Binding to Ferredoxin from Pusillimonas: Mutations in an Antibody Fv, Round by Round

The target is ferredoxin from Pusillimonas, and the binder is an antibody Fv with a heavy chain (HC) and a light chain (LC), each numbered sequentially from its first residue.

Target sequence: MAFVVTESCIACKYTDCVSVCPMECFFEGPNFMVINPDECIDCSICVGQCPVGAIVEASEIAPDQAHFVQLNRDLSHDPRWKRITQAKPPLPEHEVWAAAKNKLHLLKQQIET

Starting Fv, the first baseline: VH: EVKLLESGPGLVAPSESLSITCTISGFSLTDHGVSWIRQPPGKGLEWLGVIFRKGQKFFNSLFKSRLSITRDNSKSQVFLEMDSLQTDDTAMYYCAKISAKTRFSYWGQGTSVTVSS VL: EIVMTQSPKFMSTSIGDRVNITCKATQNLKLYFTWYQQKPGQSPQALIFLATNRKTGVPARFTGSGSGTDFTLTINNVKSEDLADYFCLQYATLLSTFGSGTKLEIK

A model of the two together, with the target as the first chain:
């Protein structure tokens, strides 16, 4: 069972979790991050680093978050999503979105200009 | 049902090596890691090391130079090897399943190892 | 290396009393902290995980509190079956560390 980044990360992108991953299996997009499930070793130490509790074990994911399992797999293999190993500041509006729900429509897969 | 069972030699002479087998059922070693913990008589718990689902290993630095952890996924077995045993290595040796919530979710009953000449 | 300082080492108490057992860590654990109970002749069993969450089947008289570096296990209304050793565990890093343990004796 891999760990999965869920909705709470969208538009926040705290990144506290990436530096503790021994497999460096996090990938970043413009306003979200994902875990490559094929590289994850289920050590769980990333879970406690997330201020909004976005990271869960796939086997314990809530039904309304279940689509993030496949989303993490797909986006971690998207060539536009790059591996991230060093923490970065959260997004400027993270305090606005930290407790928000129903954020899937906000997800950005690439930067558009 | 998750179960873990340790099997070891019981008695080992000083300076010799220890081998303990942890046999698991109710989960797959390709899905979950297994950790080794020991408890000297009348004393506290000492974490020894872990092997994760993809085979990555991490060890307590105090024991790192003389520990080896290996596994056979097809037999559902994890092996602990310890070299150069001394009398203060006398302990109950446990294997435990790794989980995100509690860290060690299921424990074996333990196997007693006595180091004595 | 994270050091866990657990106290007291021994405690003798009466049925109905309130007991506090403490662990202090040398680094911020956030919530990555579990209390274990080990009854005589048994393997350890988790009581409280993520510092404050009771495992299913654990009586409500057991409470975990604290975060960061200071953690407390409280046993209210102690019962005879609470005779055990109690251990704290940090798992904020890959290298887990136990506290030294507390032996609880019931008068």
């Amino acid at each position: 069972m891999a760990f999965v980044v869920t909705e709470s990360c969208i538009a926040c992108k705290y990144t506290d979790c990436v530096s503790v991953c021994p497999m460096e299996c996090f990938f970043e997009g413009p306003n979200f991050m994902v875990i490559n499930p094929d590289e994850c070793i289920d050590c769980s130490i990333c879970v406690g680093q997330c201020p909004v509790g976005a990271i869960v074990e796939a086997s314990e994911i809530a039904p309304d978050q279940a689509h993030f399992v496949q989303l993490n797999r797909d986006l971690s293999h998207d060539p536009r999503w790059k591996r991230i190993t060093q923490a970065k500041p959260p997004l400027p509006e993270h305090e606005v979105w930290a407790a928000a729900k129903n954020k899937l429509h906000l997800l950005k897969q690439q930067i558009e200009t | 049902e998750v179960k873990l069972l340790e099997s070891g030699p019981g008695l080992v002479a000083p300076s010799e090596s220890l081998s303990i087998t942890c046999t698991i059922s109710g989960f797959s070693l390709t899905d979950h890691g297994v950790s080794w913990i020991r408890q000297p008589p009348g004393k506290g718990l000492e974490w020894l090391g872990v092997i994760f689902r993809k085979g990555q290993k991490f060890f307590n630095s105090l024991f790192k130079s003389r520990l080896s952890i290996t596994r056979d996924n097809s037999k559902s077995q994890v092996f602990l090897e310890m070299d150069s045993l001394q009398t203060d290595d006398t302990a109950m040796y446990y294997c435990a399943k790794i989980s995100a919530k509690t860290r060690f979710s299921y424990w074996g009953q333990g196997t007693s190892v006595t180091v004595s000449s | 290396e994270i050091v866990m300082t657990q106290s007291p080492k021994f405690m003798s108490t009466s049925i109905g009393d309130r007991v506090n057992i403490t662990c202090k860590a040398t680094q911020n654990l956030k919530l990555y902290f579990t209390w274990y109970q080990q009854k005589p002749g048994q393997s350890p069993q988790a009581l409280i995980f993520l510092a404050t969450n009771r495992k299913t089947g654990v009586p409500a008289r057991f409470t975990g509190s604290g975060s960061g570096t200071d953690f407390t296990l409280t046993i209210n209304n102690v019962k005879s079956e609470d005779l055990a050793d109690y251990f704290c565990l940090q798992y904020a890093t890959l290298l887990s560390t136990f506290g030294s343990g507390t032996k609880l004796e019931i008068k």

The structures and binding outcomes described here were all computed, the outcomes being estimated from predicted interface scores, and none has been measured.

The first round paired two mutations, HC Arg103 to Tyr and LC Ser96 to Ala. Arg103, in CDR-H3, used its side chain to hydrogen-bond to the backbone of the target's Cys43. Ser96, in CDR-L3, had no steady contact with the target. The double mutant is predicted to bind far worse, so the baseline stayed as it was. The model gave no trustworthy placement of the mutated chains on the target, so the contacts cannot explain the drop or divide it between the two mutations.

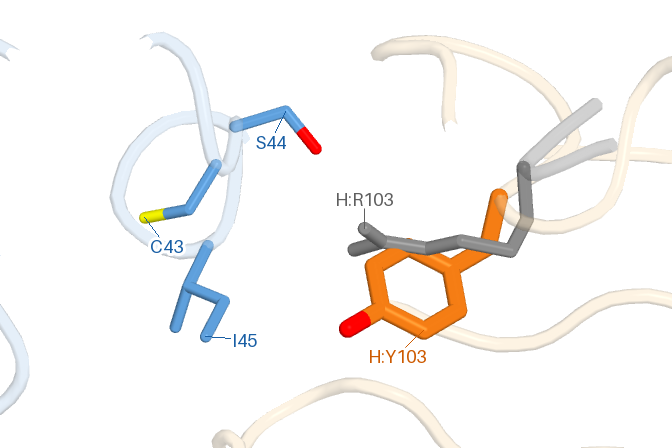
HC Arg103 to Tyr near the target's Cys43, Ser44 and Ile45, with the old side chain in gray, the new one in orange and the target residues in blue. Here and below, any dashes link polar atoms that lie close in one sampled model; a bond that most other predictions lack is treated as absent in the text.

The second round made HC Arg103 to Tyr alone, again replacing the side chain that hydrogen-bonded to the backbone of Cys43. The mutation is predicted to impair binding, and the baseline was kept. Tyr103 made only marginal contact with the target's Cys43 and Ser44. Elsewhere, LC Lys30 gained a side-chain hydrogen bond to the backbone of Gln49, while LC Tyr32 lost its own to the backbone of Gly48. The drop may reflect the combined loss of the Arg103 and Tyr32 hydrogen bonds, only partly repaid by Lys30.

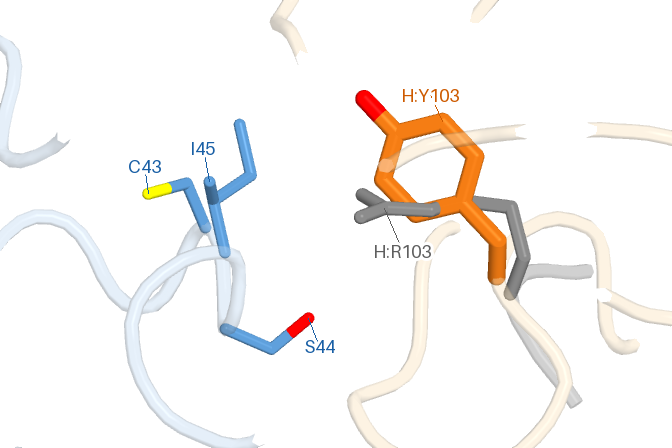
HC Arg103 to Tyr, drawn with the target's Cys43, Ser44 and Ile45.

In the third round, HC Arg103 to Tyr was joined by LC Leu31 to Tyr. Arg103 had the same hydrogen bond to the backbone of Cys43, and Leu31, in CDR-L1, had no steady contact with the target. Affinity is expected to be greatly reduced, and the baseline did not change. With no dependable placement for either new tyrosine, the contacts offer no explanation for the size of the loss.

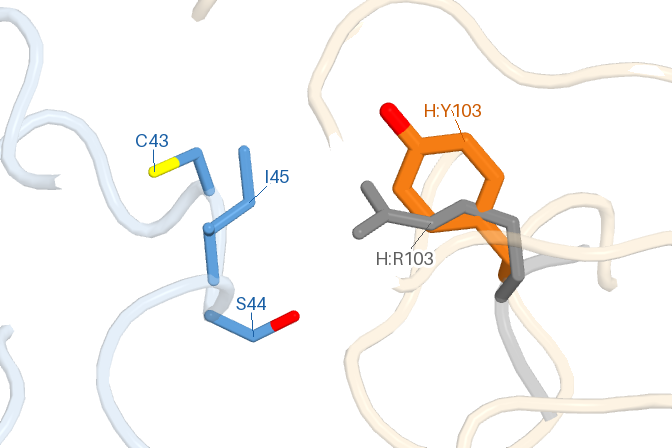
HC Arg103 to Tyr, shown beside the target's Cys43, Ser44 and Ile45.

The fourth round combined HC Arg103 to Lys with LC Leu94 to Val. Arg103 hydrogen-bonded to the backbone of Cys43, while Leu94, in CDR-L3, rested against the target's Pro22, Cys43 and Ile45. This pair, too, is predicted to bind far worse, and the baseline was retained. Both replacements are conservative, one keeping the positive charge and the other a nonpolar side chain. The model could not place the new residues reliably, so the cause remains open.

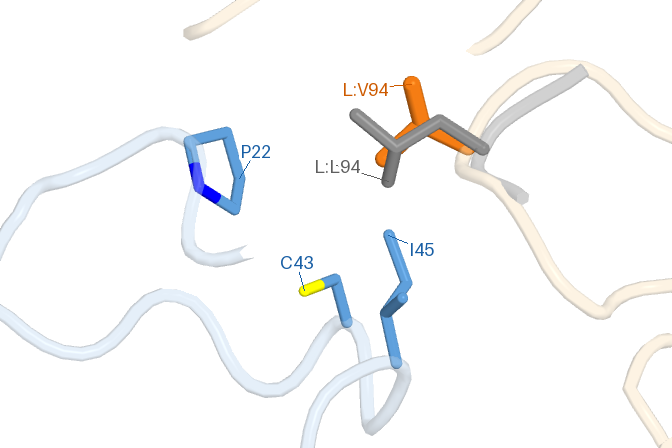
LC Leu94 to Val, with the target's Pro22, Cys43 and Ile45.

The fifth round changed LC Tyr32 to Ser. Tyr32, in CDR-L1, lay against the target's Val47 and Gly48, and its side chain hydrogen-bonded to the backbone of Gly48. The mutation is predicted to improve binding by a large margin, and the baseline now carried Ser32. The new serine hydrogen-bonded to Gln49. Beside it, the backbone of LC Leu29 formed a hydrogen bond to Gln49, and LC Lys30 made contact with Asp16 and Gln49. Two contacts disappeared: the hydrogen bond from HC Arg53 to the backbone of Pro37, and the contact between LC Leu94 and Cys43. A small polar side chain in place of a bulky aromatic one may have let the neighboring residues come closer to the target.

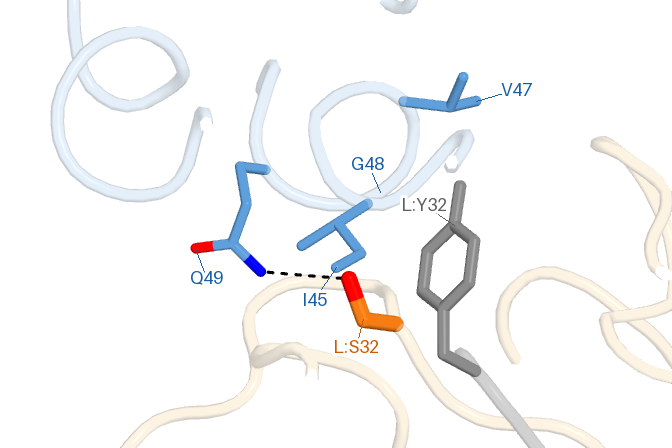
LC Tyr32 to Ser, with the target's Ile45, Val47, Gly48 and Gln49.

The sixth round returned to LC Leu31 to Tyr, this time alone and beside Ser32. In this baseline Leu31 shared a backbone-to-backbone hydrogen bond with the target's Gly48 and also lay against that residue. Predicted binding was about the same, and the baseline kept Leu31. Tyr31 preserved both contacts. The hydrogen bond belongs to the backbone, which probably explains why the change of side chain mattered so little.

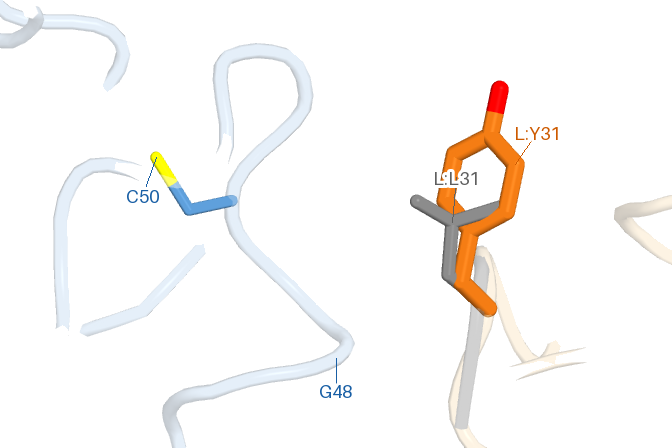
LC Leu31 to Tyr, with the target's Gly48 and Cys50.

The seventh round paired HC Lys54 to Asn with LC Leu29 to Lys. The side chain of Lys54, in CDR-H2, hydrogen-bonded to the backbone of the target's Asp38 and lay along Ile41. Leu29 contributed a backbone hydrogen bond to Gln49. Together the mutations are predicted to bind far worse, and neither was adopted. Asn54 still touched Ile41 but lost the hydrogen bond, and Lys29 had no steady contact. LC Lys30 gained two hydrogen bonds to Gln49, one from its backbone and one from its side chain to the target's backbone, and LC Leu94 regained Cys43. Against that, LC Lys30 left Asp16, LC Leu31 lost its backbone hydrogen bond with Gly48, and HC Gln56 no longer met Ile41. Losing a positive charge close to Asp38 and Glu39 may have contributed, but the two mutations cannot be separated.

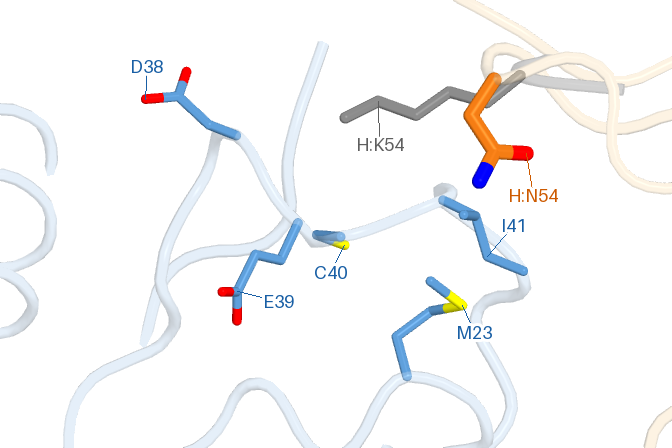
HC Lys54 to Asn, with the target's Met23, Asp38, Glu39, Cys40 and Ile41.

The eighth round tested HC Phe52 to Leu. Phe52, in CDR-H2, sat against the target's Ile41 and Cys43. The mutant is predicted to bind about as well as the baseline, which was left unchanged. Leu52 kept both contacts, as might be expected when one nonpolar side chain replaces another. LC Leu94 also gained contact with Cys43, while HC Arg53 lost its salt bridge with Asp42.

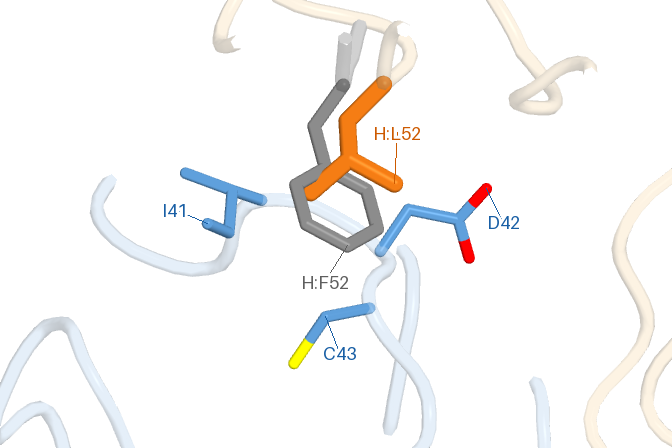
HC Phe52 to Leu, with the target's Ile41, Asp42 and Cys43.

The ninth round made two light-chain mutations, Leu29 to Ile and Tyr91 to Phe. Leu29 offered its backbone hydrogen bond to Gln49, and Tyr91, in CDR-L3, only grazed the target's Ile45. No real change in affinity is expected, and the baseline stood. Ile29 kept the backbone hydrogen bond and Phe91 the same faint touch. Both replacements resemble the originals in size, which fits the flat result.

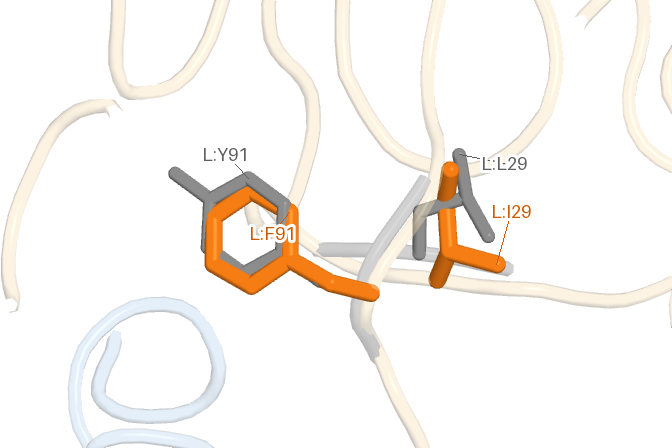
LC Leu29 to Ile and LC Tyr91 to Phe, with no target residue close enough to be drawn.

The tenth round combined LC Leu50 to Met with LC Ala92 to Glu. Leu50, in CDR-L2, lay against the target's Val47, whereas Ala92 had only fringe contact with Val20, Ile45 and Gln49. The pair is predicted to leave binding essentially unchanged, so the baseline remained in place. Met50 still met Val47, and Glu92 stayed at the fringe. HC Arg103 gained contact with Ile45, and LC Leu94 with Cys43. Met is nonpolar like Leu, a likely reason its contact survived, though small opposing effects from the two mutations could be hidden here.

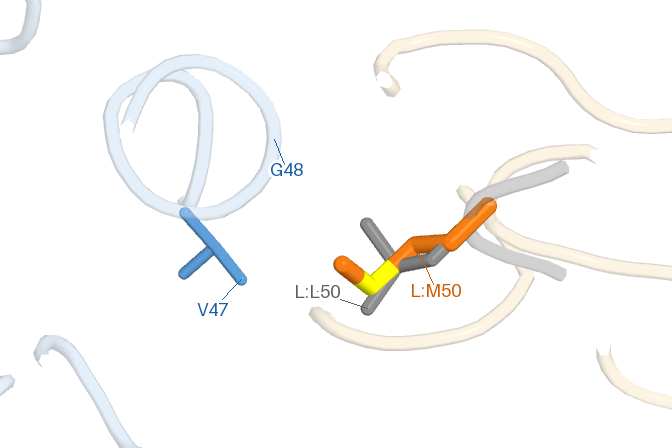
LC Leu50 to Met, with the target's Val47 and Gly48.

The eleventh round joined HC Phe52 to Lys with LC Thr93 to Phe. Phe52 covered the target's Ile41 and Cys43, while Thr93 made slight contact with Ile45. The combination is predicted to impair binding severely, and the baseline was not altered. Neither new residue could be placed with confidence. A charged lysine is poorly suited to the nonpolar side chain of Ile41, which may be part of the reason, but Phe93 could equally have contributed.

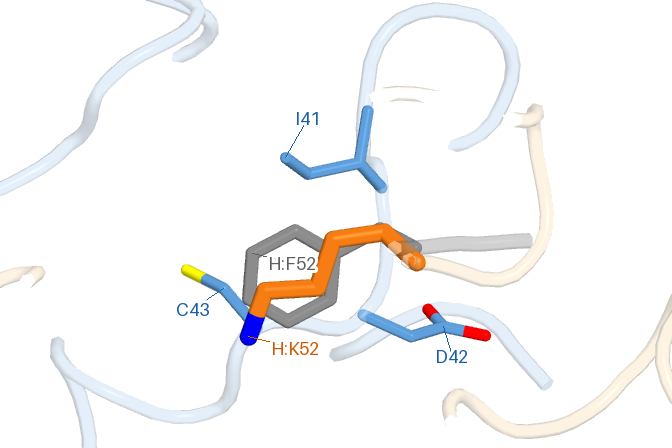
HC Phe52 to Lys, with the target's Ile41, Asp42 and Cys43.

The twelfth round changed LC Leu94 to Pro. In this baseline Leu94 touched the target's Pro22 and Ile45. The mutant is predicted to bind about equally well, and Leu94 stayed in the baseline. Pro94 held the same two contacts, plausibly because it too is nonpolar.

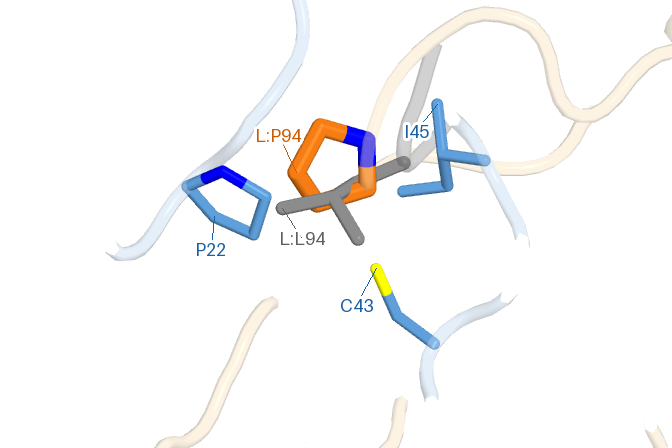
LC Leu94 to Pro, with the target's Pro22, Cys43 and Ile45.

The thirteenth round replaced HC Arg103 with Met, removing the side chain that hydrogen-bonded to the backbone of Cys43. Affinity is expected to be much the same, and the baseline kept Arg103. Met103 made only weak contact with Cys43 and Ser44. With Ser32 in the light chain, the arginine's hydrogen bond seems to have added little overall, perhaps because placing a charged side chain at an interface has a cost of its own.

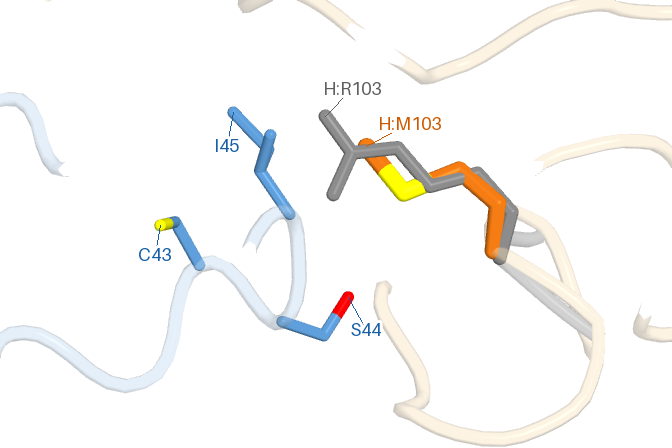
HC Arg103 to Met, with the target's Cys43, Ser44 and Ile45.

The fourteenth round put HC Arg103 to Tyr together with LC Ser32 to Asn. Arg103 hydrogen-bonded to the backbone of Cys43, and Ser32 to Gln49. The double mutant is predicted to bind better, and the baseline now carried both Tyr103 and Asn32. Tyr103 touched Cys43, Ser44 and Ile45 only lightly. The side chain of Asn32 hydrogen-bonded to the backbone of Ile45 and Gly48, kept a hydrogen bond to Gln49 and lay against Gly48. LC Leu50 lost its contact with Val47. The added hydrogen bonds of the polar asparagine are the likelier source of the gain, although neither mutation was tested alone in this setting.

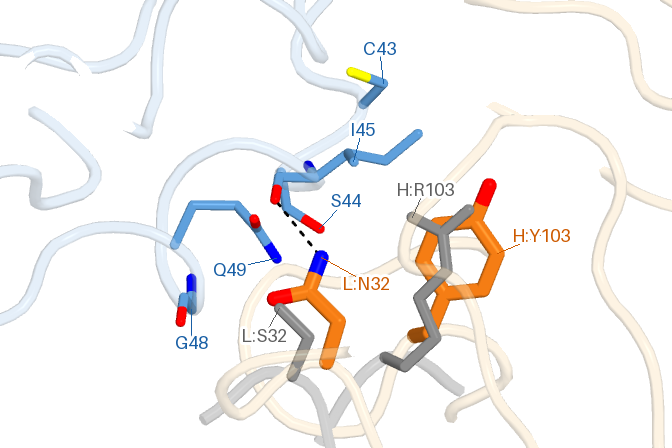
LC Ser32 to Asn and HC Arg103 to Tyr, with the target's Cys43, Ser44, Ile45, Gly48 and Gln49.

The fifteenth round repeated HC Phe52 to Leu in the new baseline, where Phe52 still sat against Ile41 and Cys43. This time the mutation is predicted to bind worse, and Phe52 was retained. Leu52 kept both contacts, HC Ser99 gained a backbone hydrogen bond to Ser44, and LC Leu94 gained contact with Cys43. The only listed loss was HC Gln56 against Met23. The smaller, non-aromatic leucine may fill this spot less well, but the contacts alone do not account for the drop.

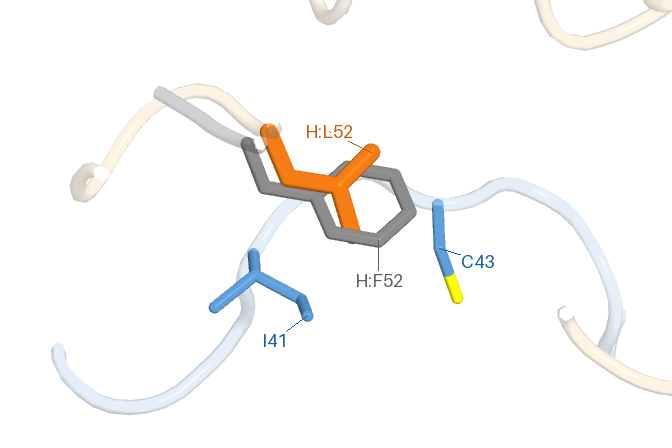
HC Phe52 to Leu, with the target's Ile41 and Cys43.

The sixteenth round changed HC Ala100 to Val. Ala100, in CDR-H3, touched the target's Phe3. Predicted binding hardly moved, and the baseline kept alanine. Val100 held Phe3 and also reached Ser44 and Val47. Why these extra contacts brought no predicted gain is not evident from the model.

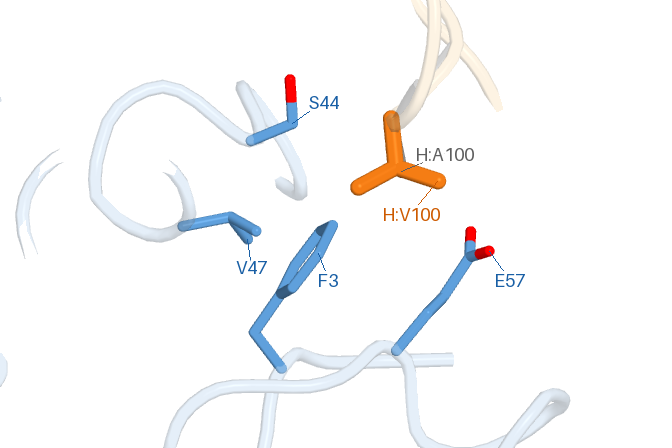
HC Ala100 to Val, with the target's Phe3, Ser44, Val47 and Glu57.

The seventeenth round combined HC Asp31 to Lys with LC Asn32 to Ile. Asp31, in CDR-H1, was only marginally in contact with the target's Asp42, while Asn32 supplied the hydrogen bonds to Ile45, Gly48 and Gln49. The pair is predicted to reduce affinity sharply, and the baseline was unchanged. Lys31 remained marginal. Ile32 lay against Gly48 and Gln49 but made no hydrogen bonds. LC Leu29 and LC Leu31 lost their backbone hydrogen bonds, and LC Lys30 left Asp16. New contacts, including HC Phe58 against Pro22 and hydrogen bonds to Gln49 from LC Lys30 and LC Ala92, did not make up for this. An isoleucine side chain cannot hydrogen-bond, a probable factor in the loss, though Lys31 cannot be excluded.

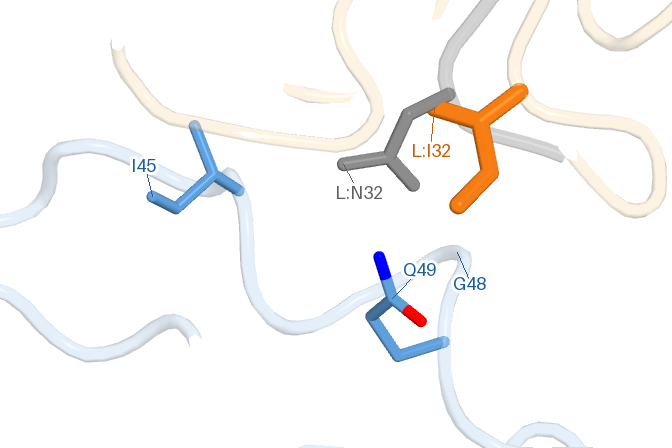
LC Asn32 to Ile, with the target's Ile45, Gly48 and Gln49.

The eighteenth round paired LC Lys30 to Gly with LC Leu31 to Asn. Lys30 formed a salt bridge with the target's Asp16 and also lay against Gln49. Leu31 held its backbone hydrogen bond with Gly48 and rested on that residue. The double mutant is predicted to bind worse, and the baseline held. Gly30 scarcely met Gly48 and Gln49, Asn31 kept both of its predecessor's contacts, and LC Asn32 lost its hydrogen bond to Gln49. Glycine has no charge to offer Asp16, which makes position 30 the likelier cause, but not a proven one.

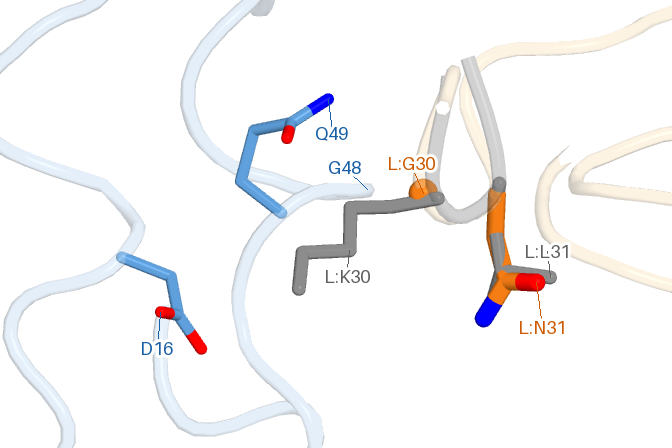
LC Lys30 to Gly and LC Leu31 to Asn, with the target's Asp16, Gly48 and Gln49.

The best design overall was therefore the one from the fourteenth round, which differs from the starting Fv by HC Arg103 to Tyr and LC Tyr32 to Asn. It is predicted to bind far better than the start, through an interface modelled with confidence.

Best design: VH: EVKLLESGPGLVAPSESLSITCTISGFSLTDHGVSWIRQPPGKGLEWLGVIFRKGQKFFNSLFKSRLSITRDNSKSQVFLEMDSLQTDDTAMYYCAKISAKTYFSYWGQGTSVTVSS VL: EIVMTQSPKFMSTSIGDRVNITCKATQNLKLNFTWYQQKPGQSPQALIFLATNRKTGVPARFTGSGSGTDFTLTINNVKSEDLADYFCLQYATLLSTFGSGTKLEIK

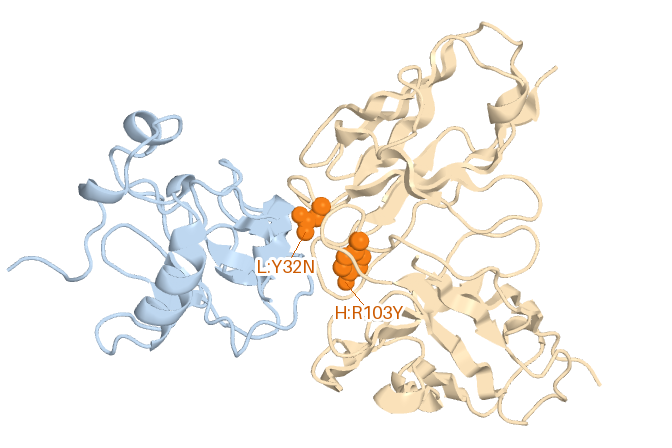
The whole complex, with the target in pale blue, the binder in pale orange and the side chains that differ from the start as orange spheres.

Taken together, the predictions favor a binder that meets this ferredoxin with a close-fitting, polar CDR-L1 and a CDR-H2 that mixes nonpolar and positively charged side chains. LC position 32 matters most clearly. A small polar residue suits it: serine was predicted to be far better than tyrosine, and asparagine was part of the further gain. Isoleucine there is best avoided, though it was tried only alongside another mutation. Lysine at LC 30 appears worth keeping for its salt bridge with Asp16. LC 29 and 31 contribute through their backbones, so similar side chains at 29 and varied ones at 31 can be tolerated, but the lysine tried at 29 belonged to a pair predicted to be far worse.

In CDR-H2, position 52 calls for a nonpolar side chain against Ile41 and Cys43. Phenylalanine is the safer choice, since leucine was neutral in one baseline and worse in the next, and lysine appeared only in a badly scoring pair. Lysine at 54 and arginine at 53 place positive charge near Asp38, Glu39 and Asp42. Keeping both is reasonable, although 54 was tested only in combination and 53 not at all.

In CDR-H3, position 103 depends on its surroundings. Tyrosine was predicted to be harmful beside LC Tyr32 yet was present in the best design beside Asn32, and methionine was neutral beside Ser32, so no single side chain is required. HC 100 accepts alanine or valine against Phe3, and LC 94 accepts leucine or proline against Pro22 and Ile45. The main things to avoid are bulky aromatic or purely nonpolar side chains at LC 32, charge at HC 52, and the loss of positive charge facing the target's acidic residues.